Fitting a nanobody to a DUF2267 protein

The surface covered by this nanobody had two parts: a helical face mixing acidic and hydrophobic side chains, and the loop at the end of the target's chain. The target was a DUF2267 domain-containing protein from Halobacteria. All structures and binding effects described here were computed, not measured.

Target sequence: MQYDDVIGEVQHGAQLDSREAALSISRATLTTLSERIQPGEAENLGAQLPEELGRFLEDVDDVERFEFEEFIDRVSERSEVGEDDRADAAFHAQIVMEVVTEAVEPGAIDDVRDQLPTDEGYGDLFELAEQEESPR

Starting nanobody: QVQLQESGGGLVQAGGSLRLSCTTSGFTSDIIYVSWFRQAPGEEREFVGRILARTGRTRYADSVKGRFTISRDNAKNTFYLQMNSLKTEDTAVYYCAAKSLFVEDLYWGQGTQVTVSS

Modelled complex:
Amino acid sequence: MQYDDVIGEVQHGAQLDSREAALSISRATLTTLSERIQPGEAENLGAQLPEELGRFLEDVDDVERFEFEEFIDRVSERSEVGEDDRADAAFHAQIVMEVVTEAVEPGAIDDVRDQLPTDEGYGDLFELAEQEESPR
Amino acid sequence: QVQLQESGGGLVQAGGSLRLSCTTSGFTSDIIYVSWFRQAPGEEREFVGRILARTGRTRYADSVKGRFTISRDNAKNTFYLQMNSLKTEDTAVYYCAAKSLFVEDLYWGQGTQVTVSS
């Protein structure tokens, strides 16, 4: 998928008023992801995205371990769309990850998911990317 | 405490229609989506469809696509499954389930019986 397609799908899925808002939540989510997963997997994922988005997966030297609630707090702090609460920020991150999952090969997403334990809450991050299976 | 309650099940002739309701209460975290599942006797529980609570975006199993519609009433915390053009194969216990943010497992209702006679 090209940059305009990815951003358009993010804008539509998140019901945002502008493409700039879609870019903001995409940047906030991908930058936060780069801080949580190993640089090699972040680079592999970013290489399959449009360059304008893939660059956000290359920004961090230090990898930290934090659970999904902290992930969402970081997304909210970085986002410029004025999210009212954690639920807004979580929704934006979930839409971004749904669109990213469509844009890349399944192997790249599987490798990222392997680094994001469900017992740390990261099942929620991919909740909208999943298909018709009965979860849990 | 968290509760989901289905209602509206019953006996209906093939080709008929029925609307199920799922009333939600006691949720402290936001609901991400509500799903409908069904289970026929001797079969595994199967996905019917879901609705995202925030946007109203829906998705359906192929077997019901075009015949069933999921909707919501935010004022009453109620979600609906409108079932049209019912077939005998639609006979099952229907369950609503809700995914809440930060809660790994789904919350489930107790189910409502739908019986479609030919």
């Amino acid at each position: 998928m090209q940059y305009d397609d990815v951003i358009g799908e993010v804008q539509h899925g998140a019901q945002l008023d502008s493409r700039e808002a879609a870019l903001s939540i995409s940047r906030a989510t991908l930058t936060t992801l780069s801080e949580r997963i190993q640089p090699g997997e972040a680079e592999n994922l970013g290489a399959q995205l449009p360059e304008e988005l893939g660059r956000f997966l290359e920004d961090v030297d230090d990898v930290e371990r934090f659970e999904f609630e902290e992930f969402i707090d970081r997304v909210s702090e970085r986002s410029e769309v004025g999210e009212d609460d954690r639920a807004d920020a979580a929704f934006h991150a979930q839409i971004v990850m749904e669109v990213v999952t469509e844009a890349v090969e399944p192997g790249a997403i599987d490798d990222v998911r392997d680094q994001l334990p469900t017992d740390e809450g990261y099942g929620d991050l991919f909740e909208l990317a999943e298909q018709e299976e009965s979860p849990r | 405490q968290v509760q989901l309650q289905e209602s509206g099940g019953g006996l209906v002739q093939a080709g008929g229609s029925l609307r199920l309701s799922c009333t939600t209460s006691g949720f402290t975290s936001d609901i991400i989506y509500v799903s409908w599942f069904r289970q026929a006797p001797g079969e595994e529980r199967e996905f019917v469809g879901r609705i995202l609570a925030r946007t109203g975006r829906t998705r359906y199993a192929d077997s019901v696509k075009g015949r069933f519609t999921i909707s919501r009433d935010n004022a009453k915390n109620t979600f609906y499954l409108q079932m049209n053009s019912l077939k005998t194969e639609d006979t099952a216990v229907y369950y609503c389930a809700a995914k809440s943010l930060f809660v790994e497992d789904l919350y489930w209702g107790q189910g409502t019986q739908v019986t479609v006679s030919s």

Residues are numbered sequentially along each chain, not by an antibody scheme. Each design made one replacement in the template, meaning the best design so far. CDR1, CDR2 and CDR3 are the nanobody's binding loops.

1. T to Y at position 55 replaced a CDR2 threonine that rested against target Q15 and F91. Next to the template, the design was predicted to bind worse. Tyrosine kept both contacts, and binder R54 gained a salt bridge to target D85, so the contacts alone did not explain the loss.

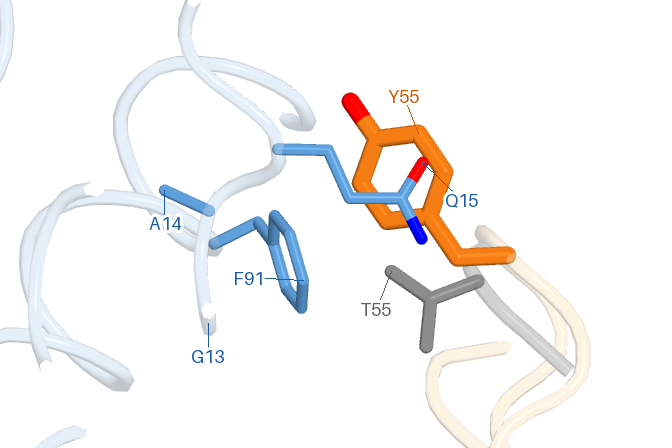
T to Y at position 55 near target Q15 and F91, with the old side chain gray, the new one orange and target residues blue. These views use one predicted model apiece and draw its polar contacts as dashes; the discussion ignores those that don't recur across predictions.

2. I to Y at position 32 changed a CDR1 residue that only grazed target Q94 and L128. The computed verdict was strongly detrimental. The nanobody could no longer be placed reliably, perhaps because the larger ring did not fit or disturbed the loop.

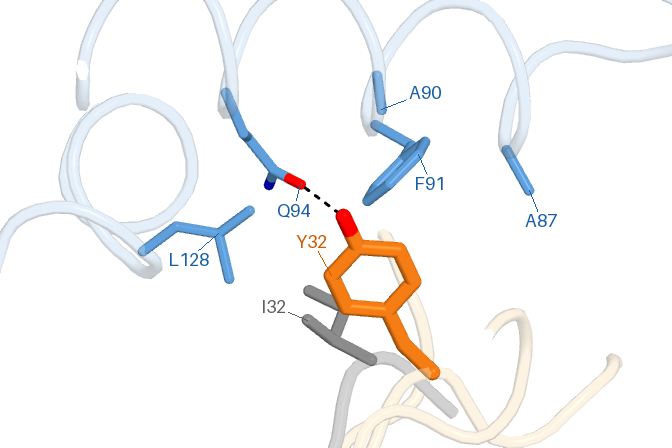
I to Y at position 32, with target F91, Q94 and L128.

3. L to D at position 106 put an acid in CDR3, where leucine had made no lasting target contact. The design was expected to bind more strongly than the template, and took its place. Aspartate lay against target R136, binder Y33 gained a hydrogen bond to that arginine, and binder F47 met target E133. A negative charge probably suited the positive R136.

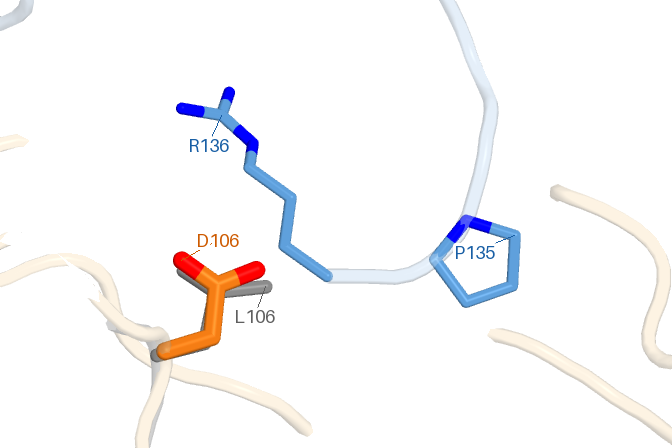
L to D at position 106, with target P135 and R136.

4. R to G at position 54 removed a CDR2 side chain that formed a salt bridge with target D88 and leaned on F91. Predicted binding was far worse than the template's. No dependable binding geometry emerged, plausibly because glycine could supply neither interaction.

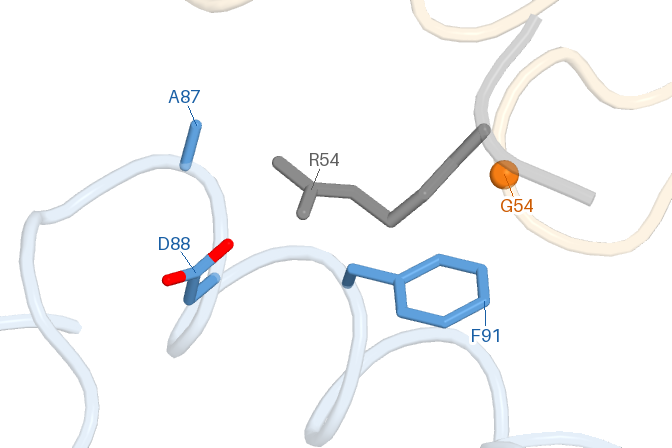
R to G at position 54, with target A87, D88 and F91.

5. R to P at position 57 replaced the CDR2 arginine paired with target E98. The prediction was a large loss. The nanobody shifted, with proline against target H12 and Q15, and binder Y33 lost its hydrogen bond to target R136. New contacts elsewhere apparently could not make up for the missing salt bridge, and proline may also have strained the loop.

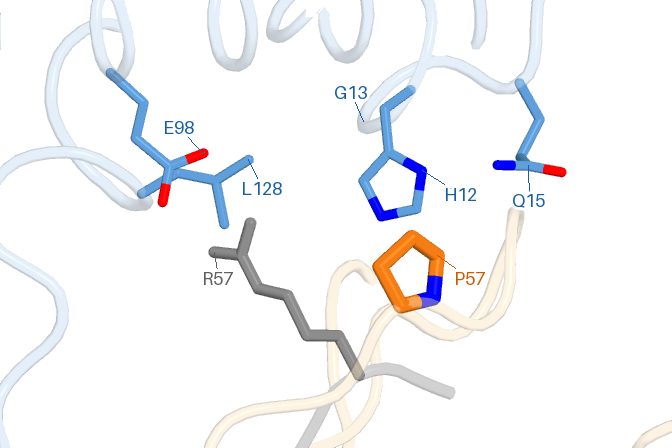
R to P at position 57, with target H12, Q15 and E98.

6. R to E at position 54 reversed the charge of the residue contacting target D88 and F91. Modelled binding was much weaker than the template's, and the complex was uncertain. Glutamate would be expected to repel D88. Together with the glycine result, this suggested a need for arginine's positive charge.

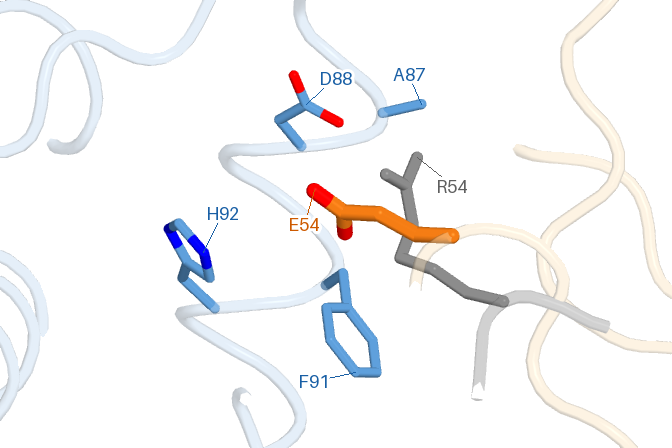
R to E at position 54, with target D88 and F91.

7. F to L at position 102 changed a CDR3 residue that sat against target F68 and E69 and hydrogen-bonded through its backbone to D124. Compared with the template, the design was predicted to bind far worse. Leucine kept all these contacts, leaving the reason unclear, although a broad aromatic ring may have fitted F68 more closely.

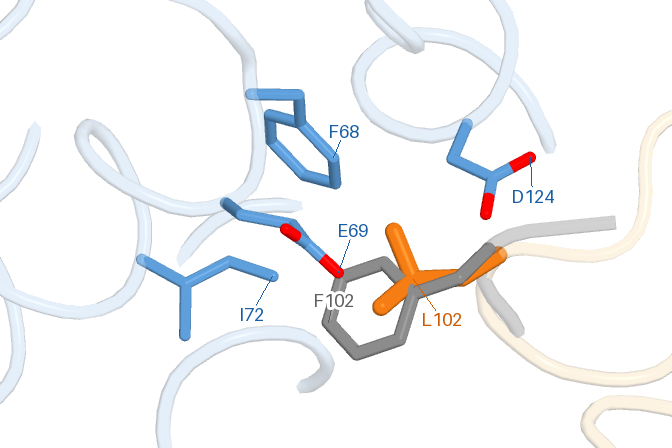
F to L at position 102, with target F68, E69 and D124.

8. E to F at position 104 replaced a CDR3 glutamate that brushed target T118. The replacement was computed to be detrimental. Phenylalanine only skimmed target R136, while binder Y33 lost its hydrogen bond to that residue and binder R45 lost contact with target P135. The ring may have unsettled the target's tail.

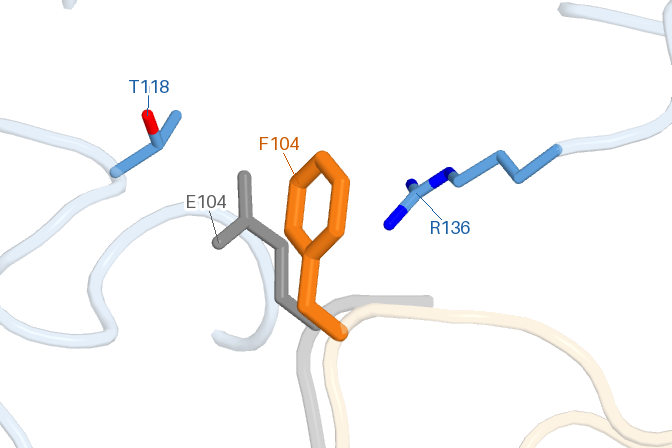
E to F at position 104, with target T118 and R136.

9. K to I at position 99 replaced a CDR3 lysine that formed a salt bridge with target D124 and lay along E127. Expected binding fell far below the template's, with no trustworthy placement. A branched hydrocarbon was probably a poor partner for these acids.

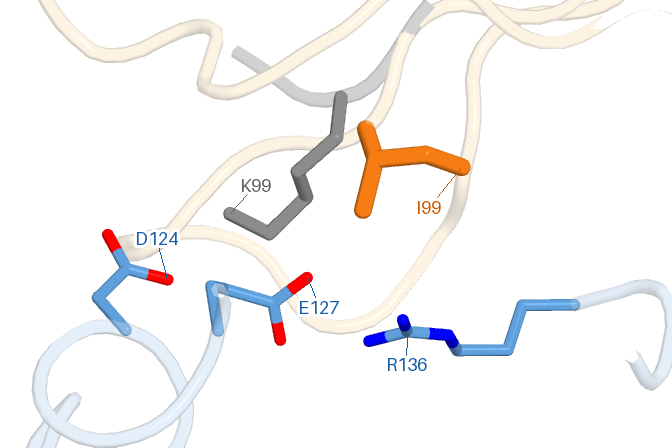
K to I at position 99, laid onto the template's pose, with target D124, E127 and R136.

10. E to D at position 104 shortened the acid that lightly touched target T118. This design was predicted to bind better and became the template, carrying D106 with it. Binder R50 gained a hydrogen bond to the backbone of target E132, and binder R54 contacted target A87. The aspartate itself sat near the like charge of target D124, so the benefit may have been indirect.

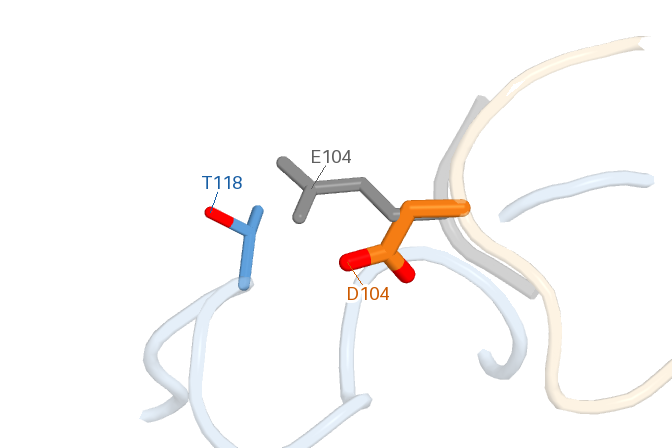
E to D at position 104, with target T118.

11. D to R at position 106 reversed a charge that by now formed a salt bridge with target R136. The computed effect was unfavorable. Arginine paired with target E133 and hydrogen-bonded to the backbone of S134, but binder Y33 and R50 lost their hydrogen bonds to target R136 and E132, respectively. The earlier hold on the tail seemed to be worth more than the new one.

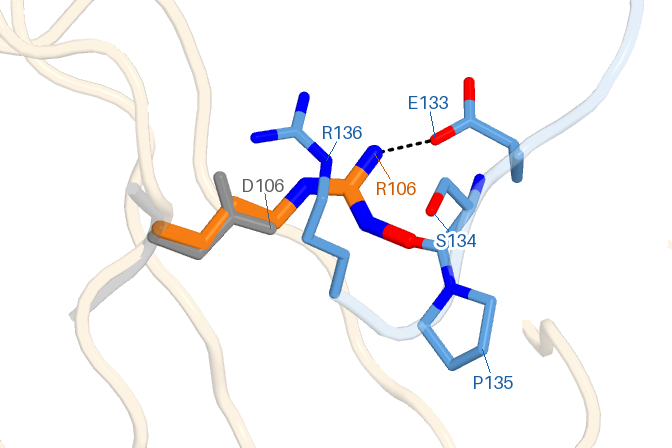
D to R at position 106, with target E133, S134 and R136.

12. T to D at position 55 introduced a charge where threonine touched target Q15 and F91. The design was expected to bind much less strongly than the template. Its position on the target was unresolved, possibly because burying a carboxylate beside F91 meant stripping away its water.

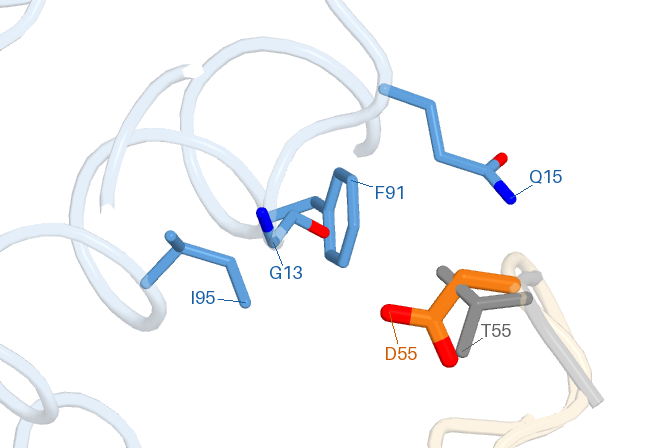
T to D at position 55, laid onto the template's pose, with target Q15, F91 and I95.

13. K to L at position 99 replaced the lysine contacting target D124 and E127. Next to the template, predicted binding was far worse, and no reliable complex formed. Leucine fared like isoleucine, pointing to the lost charge more than to the branching of the side chain.

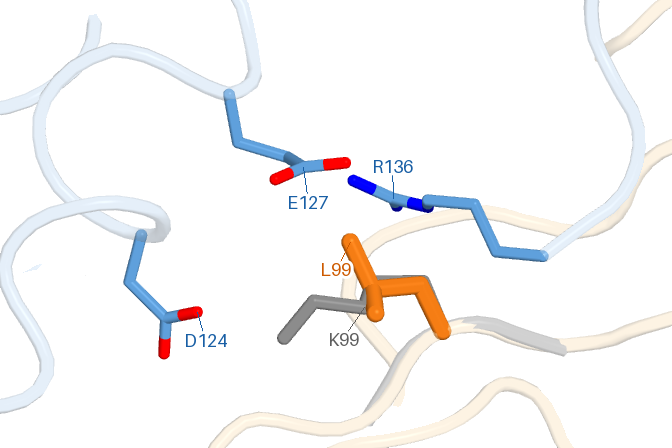
K to L at position 99, laid onto the template's pose, with target D124, E127 and R136.

14. Y to V at position 33 replaced a CDR1 tyrosine that hydrogen-bonded to target E127 and R136. The modelled effect was severely detrimental, and the binding arrangement was uncertain. Valine had no hydroxyl and presumably too little reach to link the target's helix and tail.

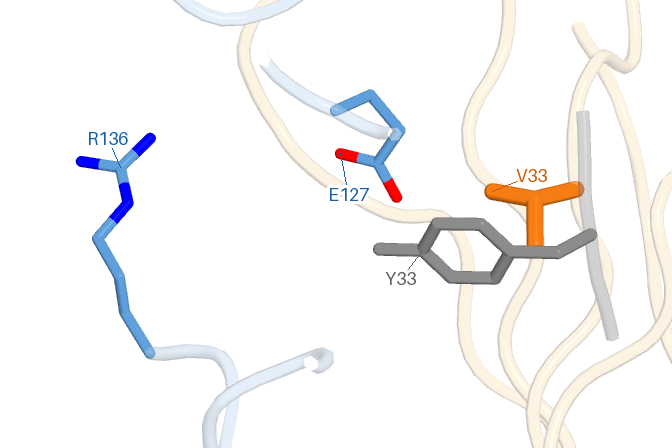
Y to V at position 33, with target E127 and R136.

15. R to S at position 57 put a small polar residue in place of the arginine paired with target E98. Computed binding was much weaker than the template's. Serine found no stable partner, and neighboring binder residues R50, L52 and R59 lost contacts. Since serine and proline both did badly, the missing salt bridge was the likely common cause.

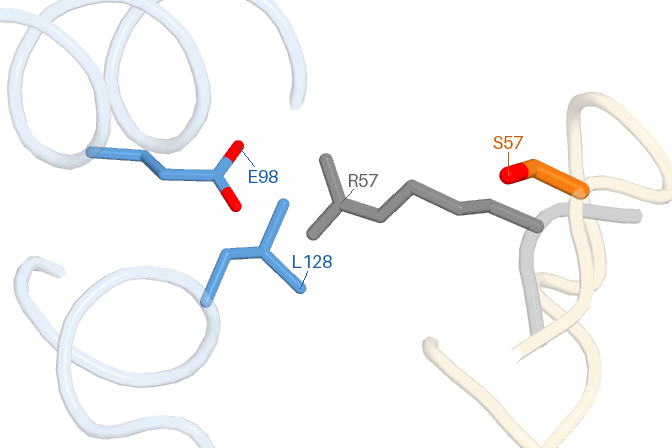
R to S at position 57, with target E98 and L128.

16. F to E at position 102 exchanged the ring lying against target F68 and E69 for an acid. The design was predicted to bind far worse than the template and could not be placed with confidence. Like leucine, glutamate lacked the ring, and it may also have repelled target E69 and D124.

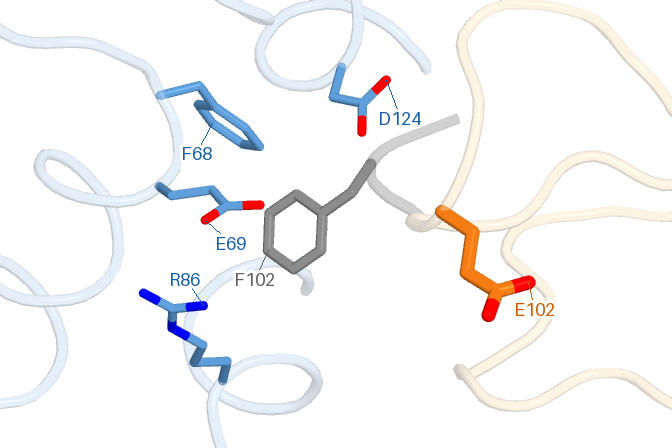
F to E at position 102, laid onto the template's pose, with target F68, E69, R86 and D124.

17. T to G at position 55 removed the side chain touching target Q15 and F91. The computed verdict was beneficial, and the replacement was kept. Glycine's backbone hydrogen-bonded to Q15, while binder K99 gained contact with target R136 and binder D30 left target A87. Given the tyrosine and aspartate results, this spot seemed to favor a close backbone approach over added bulk or negative charge.

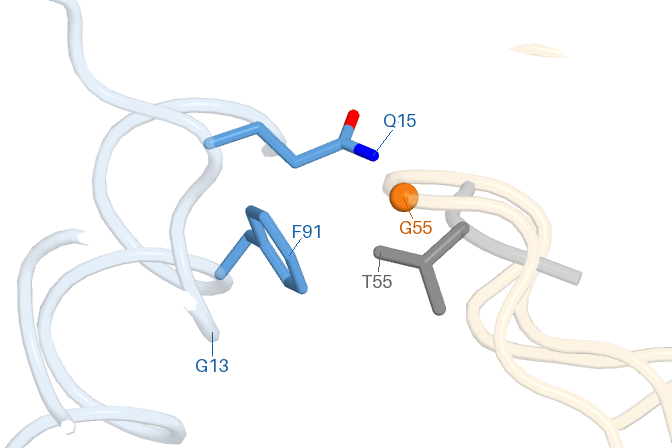
T to G at position 55, with target G13, Q15 and F91.

The best design overall combined L to D at position 106, E to D at position 104 and T to G at position 55. It was predicted to bind far better than the starting nanobody, with a confidently modelled interface.

Final nanobody: QVQLQESGGGLVQAGGSLRLSCTTSGFTSDIIYVSWFRQAPGEEREFVGRILARGGRTRYADSVKGRFTISRDNAKNTFYLQMNSLKTEDTAVYYCAAKSLFVDDDYWGQGTQVTVSS

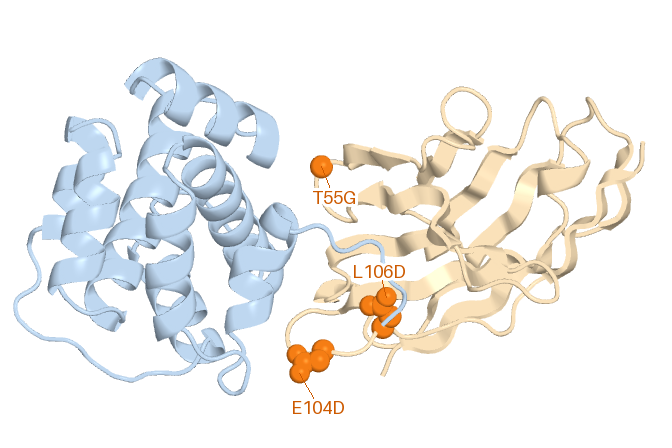
The whole final complex, with the target pale blue, the binder pale orange and the side chains that differ from the start as orange spheres.

The predictions favored a binder that met the target's acids with long, positive side chains: binder R54 for target D85 and D88, R57 for E98, and K99 for D124. They also favored two aromatic binder residues, F102 against target F68 and E69, and Y33 linking target E127 and R136. Every replacement tried at these five positions brought a large predicted loss, even the seemingly mild phenylalanine to leucine.

Around that core, the preferred binder residues were aspartate at 106 to pair with target R136, glycine at 55 beside target Q15, and aspartate at 104, for less certain reasons. The predictions argued against bulky rings at 55 or 104, acids at 54, 55 or 102, and trading the aspartate at 106 for arginine.